Nanobody candidates against the hydrogenase maturation factor HypA

Target, hydrogenase maturation factor HypA from Bacteria: MHELYLAESIINIVGDYAARDGFKKVNSVSLSYGRLSCIEAKTLQFAFDVQAKGTPAQGAALEFQVLPAIVHCFSCEKDLEVKAHTGTCPSCGGYEVILTAGTEELQILELDVD

Starting binder, a nanobody, numbered straight along the chain: EVQLQASGGGFVQPGGSLRLSCAASGSTFSTINIGWFRQAPGKEREFVSAITGSDVKVSYYADSVKGRFTISRDNSKNTVYLQMNSLRAEDTATYYCAPFDPDKDASEYGYWGQGTQVTVSS

A model of the two together, with the target as the first chain:
Amino acid sequence: MHELYLAESIINIVGDYAARDGFKKVNSVSLSYGRLSCIEAKTLQFAFDVQAKGTPAQGAALEFQVLPAIVHCFSCEKDLEVKAHTGTCPSCGGYEVILTAGTEELQILELDVD
Amino acid sequence: EVQLQASGGGFVQPGGSLRLSCAASGSTFSTINIGWFRQAPGKEREFVSAITGSDVKVSYYADSVKGRFTISRDNSKNTVYLQMNSLRAEDTATYYCAPFDPDKDASEYGYWGQGTQVTVSS
């Protein structure tokens, strides 16, 4: 469901750019999202392929850049990359951490067009 | 106003790679569209690739370079790059960068500045 909405949004934005710039075919769409967002790349690709039919986005490959999750540990006074938000510092195990990156919403970075 | 300087050319073997740079000075870079053009001796200038300055970047490629060349921009360095892979002898030319206008063809650009030479030879 979330990926279905995201695919629709990508297709609408591509359509807006096609109307303004005059291109009729997109070869690829470069996207970014945070590692801790709830986006499944394969599910998004599938939803996109189905919904893009008959639009300038039809047949475009989606290319993903997954942005790292970062916590700041106040005890260690440094930033550390994490794979999941557990509420603890991966270095010292302390609880004085805040999440500073990793929940970024989906963004379109670039279109490769004909 | 913006001033553009192409660089990064050189001598390379067929199948090799080279990255060209188009550095901007004198004005705000992030909103201008920038194109790469090339001219071989005795031939007309031709379009190679372009990238827009919009929030969502739109990249264009001539058919002869699709799949081999990649255009990119780094607004923090005021630079556009052209990554050239799988180079062939027919890519030998002087490469120029200029503000890109999709409504103009290569013959309508009157001011090119200095180019950078790319030579592909065994």

Structures and outcomes alike are computed, not measured: each effect on binding is a call drawn from how a structure prediction model judged the modelled interface.

1. The first candidate carries one substitution in CDR2, V58→Y, made on the starting binder, which serves as the first parent (the best design so far). In the parent, V58 is a small apolar side chain resting against the target's Y17, F23, L111 and V113. For the V58→Y candidate, the predicted strength of binding shrinks, so the parent stays. The model no longer places residue 58 with any certainty. A likely reason is size: tyrosine is much bulkier than valine and brings a polar hydroxyl to a mostly apolar patch.

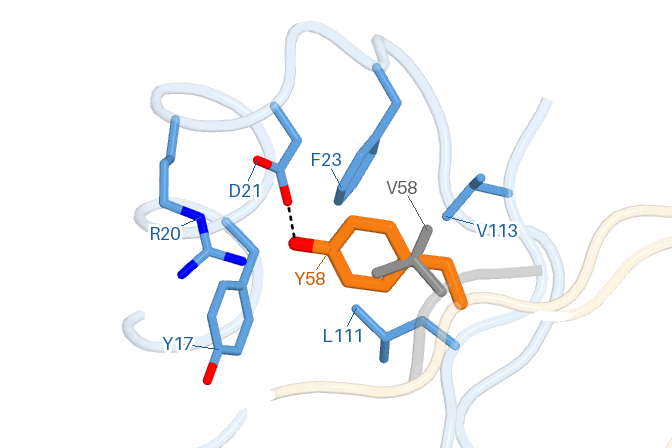
V58→Y in close-up, with the old side chain in gray, the new one in orange and target residues including Y17, F23, L111 and V113 in blue. Each close-up shows one of several predicted models, with close polar atoms joined by dashes; the description keeps to bonds found in a majority of the models.

2. The next candidate is D55→Y, also in CDR2. The parent's D55 sits at the margin of the interface, with only slight contact to Y17 and L109 of the target. Assessed D55→Y; the binder is predicted to underperform the parent, which is kept. The new tyrosine has no reliable placement in the model. The substitution swaps a small, negatively charged side chain for a large aromatic one, but D55 does so little in the parent that its contacts do not explain the loss.

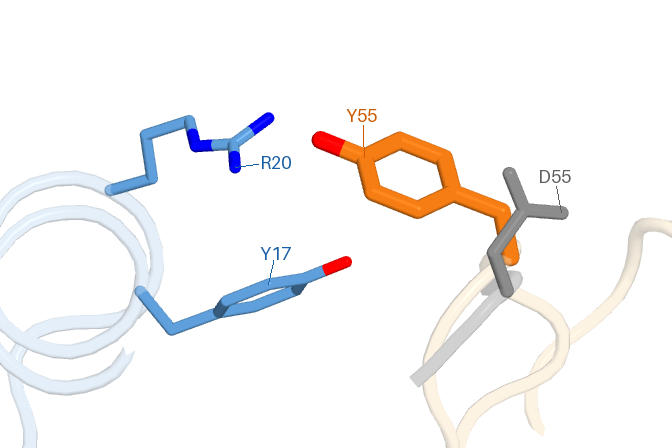
D55→Y laid onto the parent's pose, with Y17 and R20 of the target.

3. This candidate joins two CDR2 substitutions, S54→M + V58→R. In the parent, S54 only grazes the target's Y17, while V58 lies on Y17, F23, L111 and V113. Judged against the parent, S54→M + V58→R is predicted to confer diminished binding to the target, and neither change is carried forward. Neither new side chain settles into a dependable position. Arginine's charge probably suits the apolar surroundings of position 58 poorly, but the pair was tried together, so the loss cannot be assigned to either one.

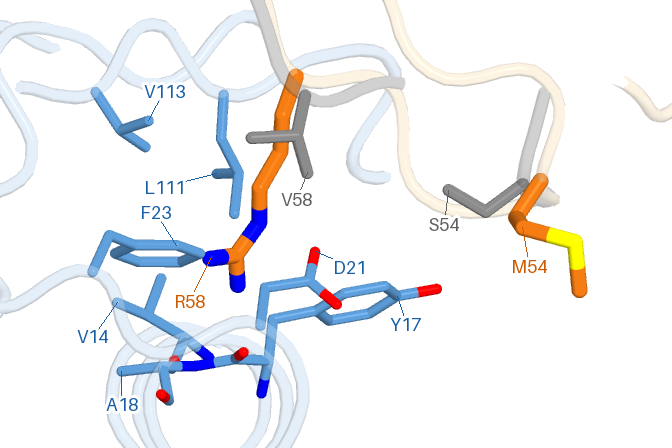
S54→M + V58→R laid onto the parent's pose, with target residues including Y17, F23, L111 and V113.

4. Here the substitution is S59→W, near the end of CDR2. S59 hydrogen-bonds to the target's E110, and its backbone pairs with the backbones of L111 and V113, much as neighbouring strands do. Relative to the parent, S59→W is predicted to weaken the association with the target, so S59 remains. The model gives no trustworthy position for the tryptophan. The likely problem is bulk: a large aromatic ring replaces a small polar side chain that sits beside an acidic residue.

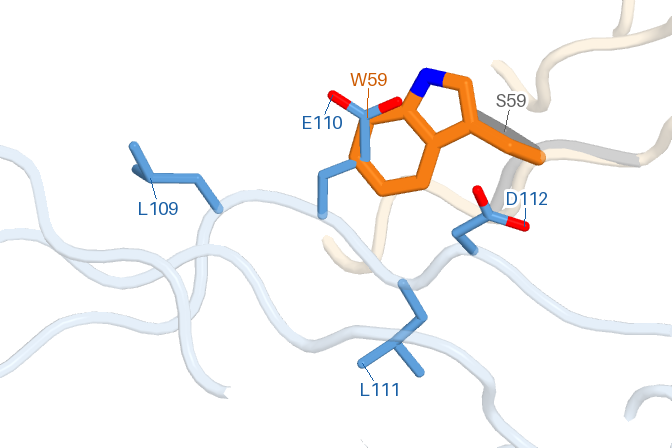
S59→W laid onto the parent's pose, with L109, E110, L111 and D112 of the target.

5. The candidate is V56→I, in the middle of CDR2. V56 packs against the target's Y17, I108, E110 and L111, a largely apolar spot. For the V56→I candidate, the predicted strength of binding grows, and by a large margin; it becomes the new parent, carrying I56. Isoleucine touches the same four target residues as valine did, so the list of contacts does not account for the size of the gain. One possible reason is that its slightly larger apolar side chain covers this patch more fully.

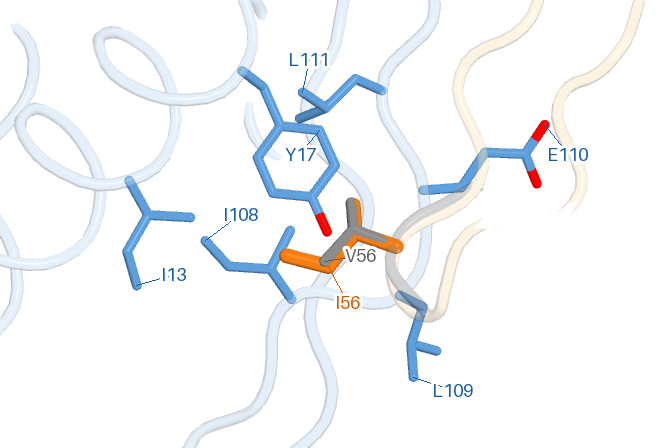
V56→I in close-up, with target residues including Y17, I108, E110 and L111.

6. Two prolines enter CDR2 together, I56→P + S59→P. In the parent, I56 rests on Y17, I108, E110 and L111 of the target, and S59 bonds to E110 while its backbone pairs with L111 and V113. Assessed I56→P + S59→P; the binder is predicted to underperform the parent by a wide margin, and the parent is retained. Both prolines lack a reliable placement. Proline has no backbone N–H with which to hydrogen-bond, a probable handicap where the backbone is paired with the target, though the two changes are not separated.

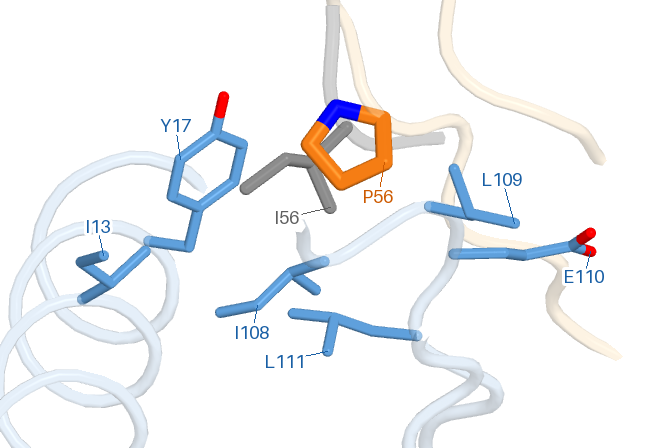
I56→P laid onto the parent's pose, with target residues including Y17, I108, E110 and L111.

7. The substitution is I51→Y, at the start of CDR2. I51 makes only faint contact with the target's E110. Judged against the parent, I51→Y is predicted to confer diminished binding to the target, and I51 is kept. Y51 holds no lasting contact of its own. Elsewhere the model adds two: the binder's K57 forms a salt bridge with E110, and the side chain of S59 hydrogen-bonds to the backbone of L111. These look favorable, so the contacts do not explain the poorer result.

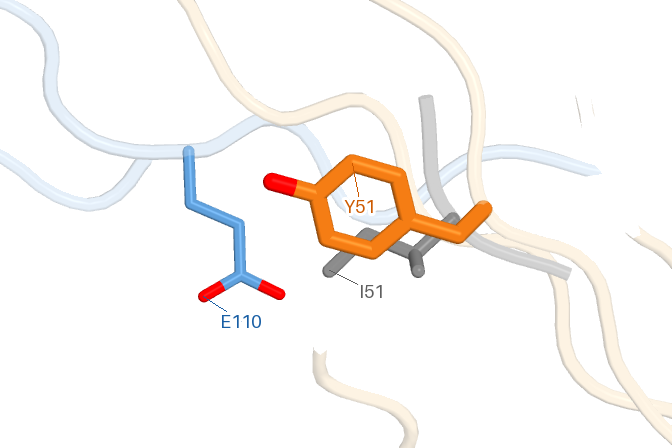
I51→Y in close-up, with E110 of the target.

8. This candidate is K57→V, in CDR2. K57 pairs through its backbone with L109 and L111 of the target, and its side chain lies along E110. Relative to the parent, K57→V is predicted to weaken the association with the target greatly, so the lysine stays. The model cannot place V57 with confidence. The plainest inference concerns charge: lysine is positive and E110 negative, and valine gives up that attraction.

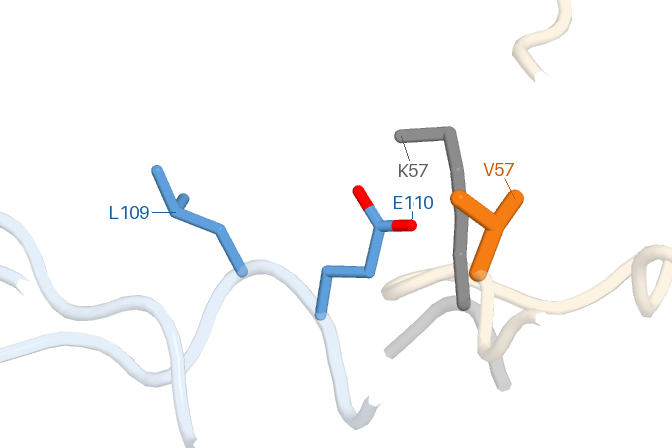
K57→V laid onto the parent's pose, with L109 and E110 of the target.

9. The substitution is S54→N, exchanging one small polar CDR2 residue for a somewhat larger one. S54 has light contact with the target's Y17 and R20. For the S54→N candidate, the predicted strength of binding shrinks severely, and the parent is unchanged. N54 keeps no stable contact, and the whole binder moves to a different pose on the target. The added size may be unwelcome here, but such slight starting contacts do not explain so large a drop.

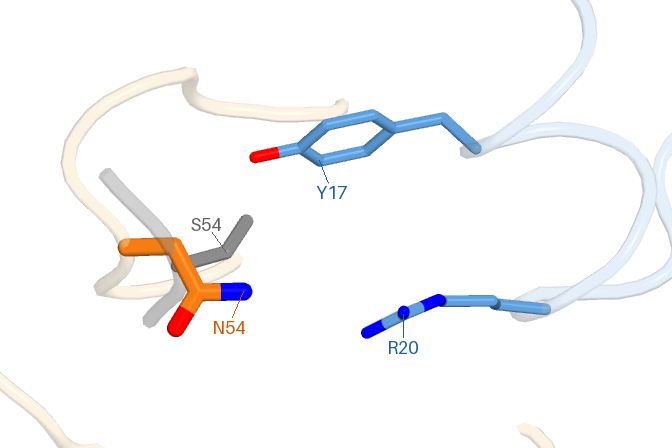
S54→N in close-up, with Y17 and R20 of the target.

10. Two CDR2 positions change at once, I51→H + I56→V. The parent's I51 just reaches E110 of the target, while I56 packs on Y17, I108, E110 and L111. Assessed I51→H + I56→V; the binder is predicted to fall far short of the parent, which is kept. Neither new residue has a dependable position. The second substitution restores the starting binder's valine, while the first puts a polar ring in place of an apolar side chain. The pair alone cannot show which matters more.

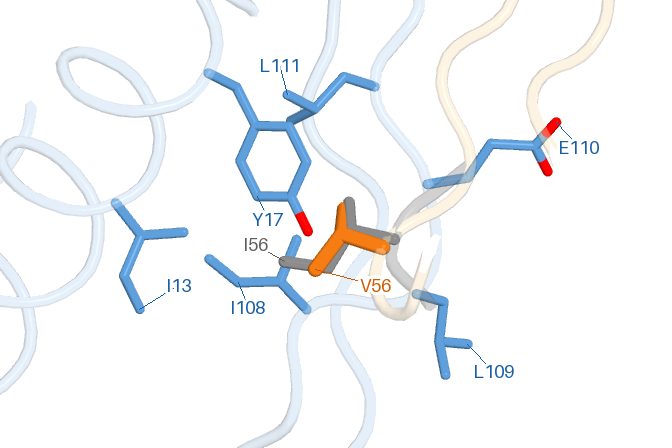
I56→V in close-up, with target residues including Y17, I108, E110 and L111.

11. This candidate combines I56→L in CDR2 with D103→E in CDR3. I56 covers Y17, I108, E110 and L111 of the target; D103 has no lasting contact with it. Judged against the parent, I56→L + D103→E is predicted to confer much diminished binding to the target, and neither change is adopted. Both new side chains are placed without confidence. Leucine matches isoleucine in size and apolar character, and glutamate keeps aspartate's charge, so simple chemistry gives no clear reason.

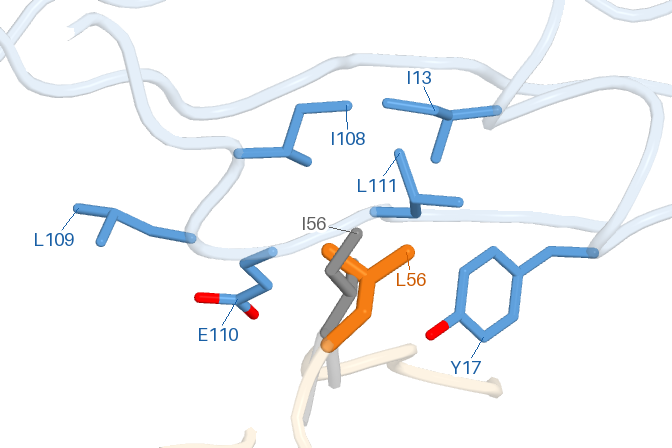
I56→L in close-up, with target residues including Y17, I108, E110 and L111.

12. Leucine returns with a different partner, I56→L + V58→Y, both in CDR2. I56 has the contacts just described, and V58 packs on the target's Y17, F23 and V113. Relative to the parent, I56→L + V58→Y is predicted to weaken the association with the target strongly, so both parent residues stay. Neither replacement finds a well-defined position. Tyrosine's bulk at 58 is a plausible contributor, since V58→Y also lost ground alone on the starting binder, but the leucine's share remains unknown.

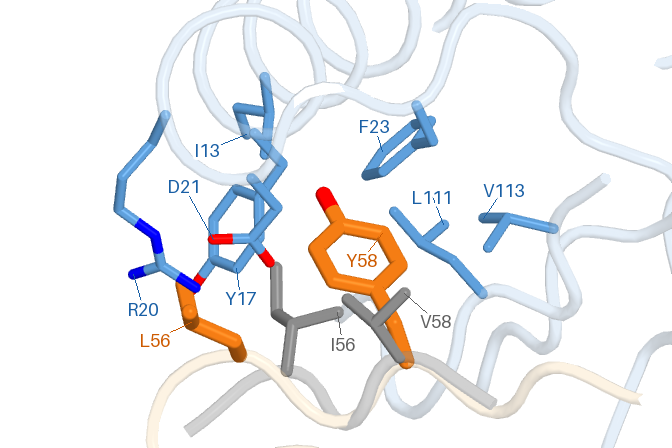
I56→L + V58→Y laid onto the parent's pose, with target residues including Y17, F23, L111 and V113.

13. The pair here is G53→S in CDR2 + P102→R in CDR3. G53 has no stable contact with the target, and P102 only brushes D21. For the G53→S + P102→R candidate, the predicted strength of binding grows, and both substitutions pass into the new parent. S53 still makes no lasting contact, while the side chain of R102 hydrogen-bonds to the backbone of the target's G22. That new polar contact may well help, as proline's side chain cannot form one, but S53's contribution was never tested separately.

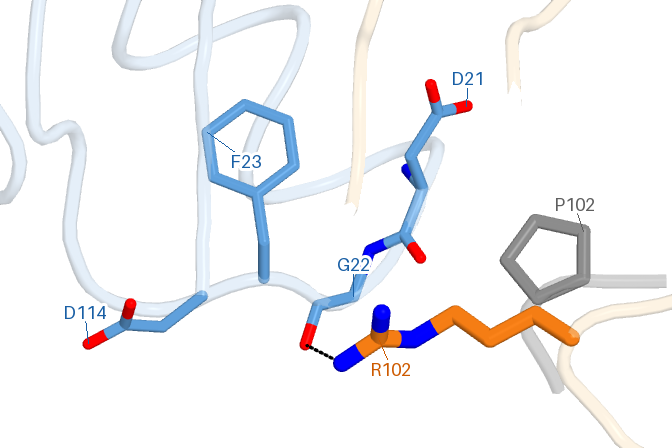
P102→R in close-up, with D21, G22, F23 and D114 of the target.

14. The substitution is S59→T, which keeps the hydroxyl and adds a methyl group. S59 hydrogen-bonds to the target's E110 and pairs through its backbone with L111 and V113. Assessed S59→T; the binder is predicted to outperform the parent, and T59 is carried forward. The backbone pairing persists. The side chain now packs on E110 instead of bonding to it, and hydrogen-bonds to the backbone of L111. Threonine probably suits the site by staying small and polar while offering a little more surface.

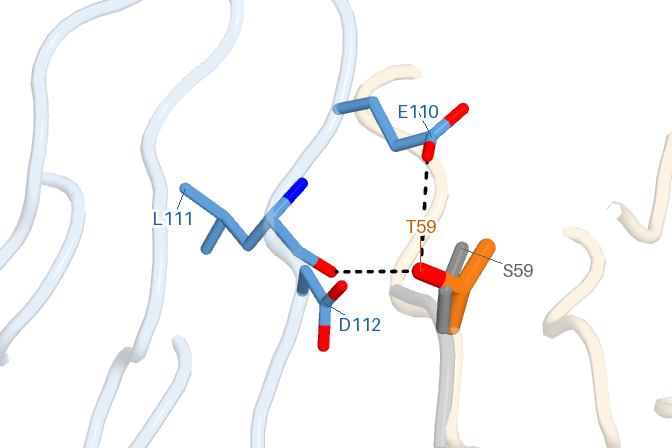
S59→T in close-up, with E110, L111 and D112 of the target.

15. This candidate is I56→V alone, returning that position to its starting residue. I56 packs on Y17, I108, E110 and L111 of the target, and its backbone hydrogen-bonds to Y17. Judged against the parent, I56→V is predicted to confer no real change in binding to the target, so I56 simply stays. V56 keeps every one of these contacts. Both side chains are apolar and similar in size, which fits the result; the earlier advantage of isoleucine seems to depend on the rest of the binder.

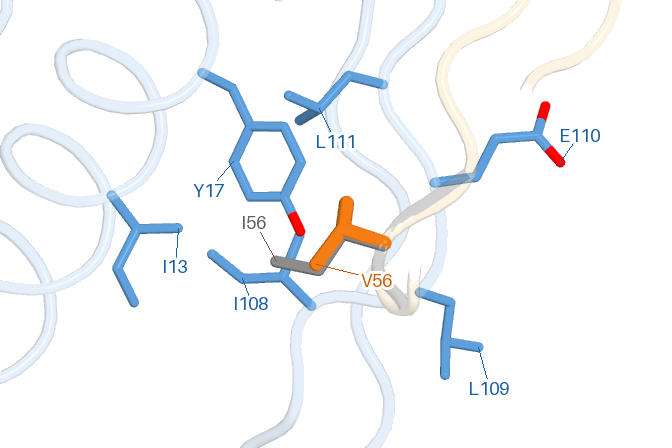
I56→V in close-up, with target residues including Y17, I108, E110 and L111.

16. The substitution is T59→Y. T59 packs on the target's E110, bonds through its side chain to the backbone of L111, and pairs through its own backbone with L111 and V113. Relative to the parent, T59→Y is predicted to weaken the association with the target greatly, and T59 is retained. Y59 keeps the backbone pairing and the packing and gains a hydrogen bond to E110, but loses the side-chain bond to L111. That one loss hardly explains the size of the drop; the bulk of the aromatic ring is a likely factor.

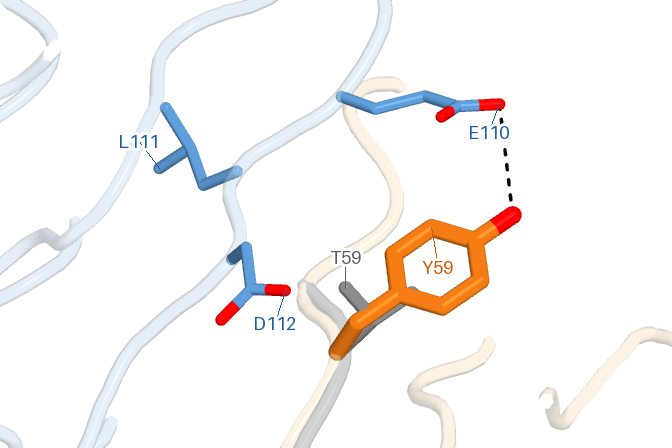
T59→Y in close-up, with E110, L111 and D112 of the target.

The overall best is therefore the candidate that introduced T59. It differs from the starting binder by V56→I, G53→S, P102→R and S59→T, and is predicted to bind far better.

Final binder: EVQLQASGGGFVQPGGSLRLSCAASGSTFSTINIGWFRQAPGKEREFVSAITSSDIKVTYYADSVKGRFTISRDNSKNTVYLQMNSLRAEDTATYYCAPFDRDKDASEYGYWGQGTQVTVSS

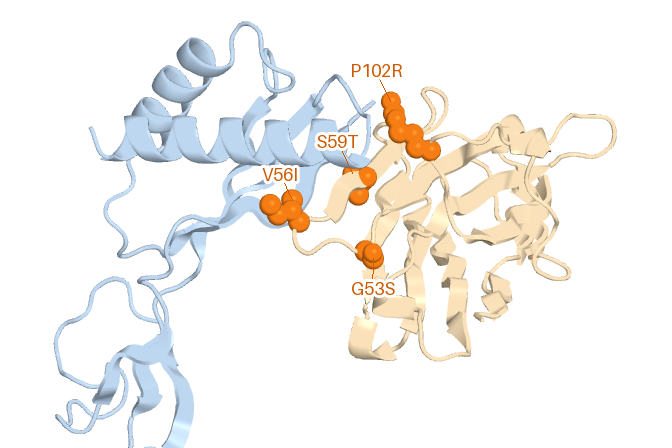
The whole final complex, with the target in pale blue, the binder in pale orange and the side chains that differ from the start as orange spheres.

What this target wants from a binder

The predictions favor a CDR2 that runs along the target's 109–113 stretch, pairing backbone to backbone through positions 57 and 59, with small or apolar side chains facing Y17 and its neighbours.

Position 56 wants a medium-sized apolar side chain. Isoleucine helps greatly at first, yet valine does as well in the final setting. Leucine and proline appear only in losing pairs, so doubt remains about each. Position 58 favors valine against Y17, F23 and V113; tyrosine loses alone, and arginine loses in a pair.

Position 57 favors lysine, whose positive charge suits the acidic E110. Position 59 favors a small side chain with a hydroxyl, threonine ahead of serine; tryptophan and tyrosine both do poorly there.

Serine at 54, aspartate at 55 and isoleucine at 51 are best left alone, even though their contacts do not explain why. In CDR3, arginine at 102 reaches the backbone of G22 and is worth keeping, with the caution that it arrived together with S53.

The framework adds Y60 against V113 and D114, Y61 against D112, and a salt bridge from K66 to D114. None of these was varied, so their importance is untested. Above all, the predictions advise against large aromatic residues at 58 and 59, and against giving up the positive charge at 57.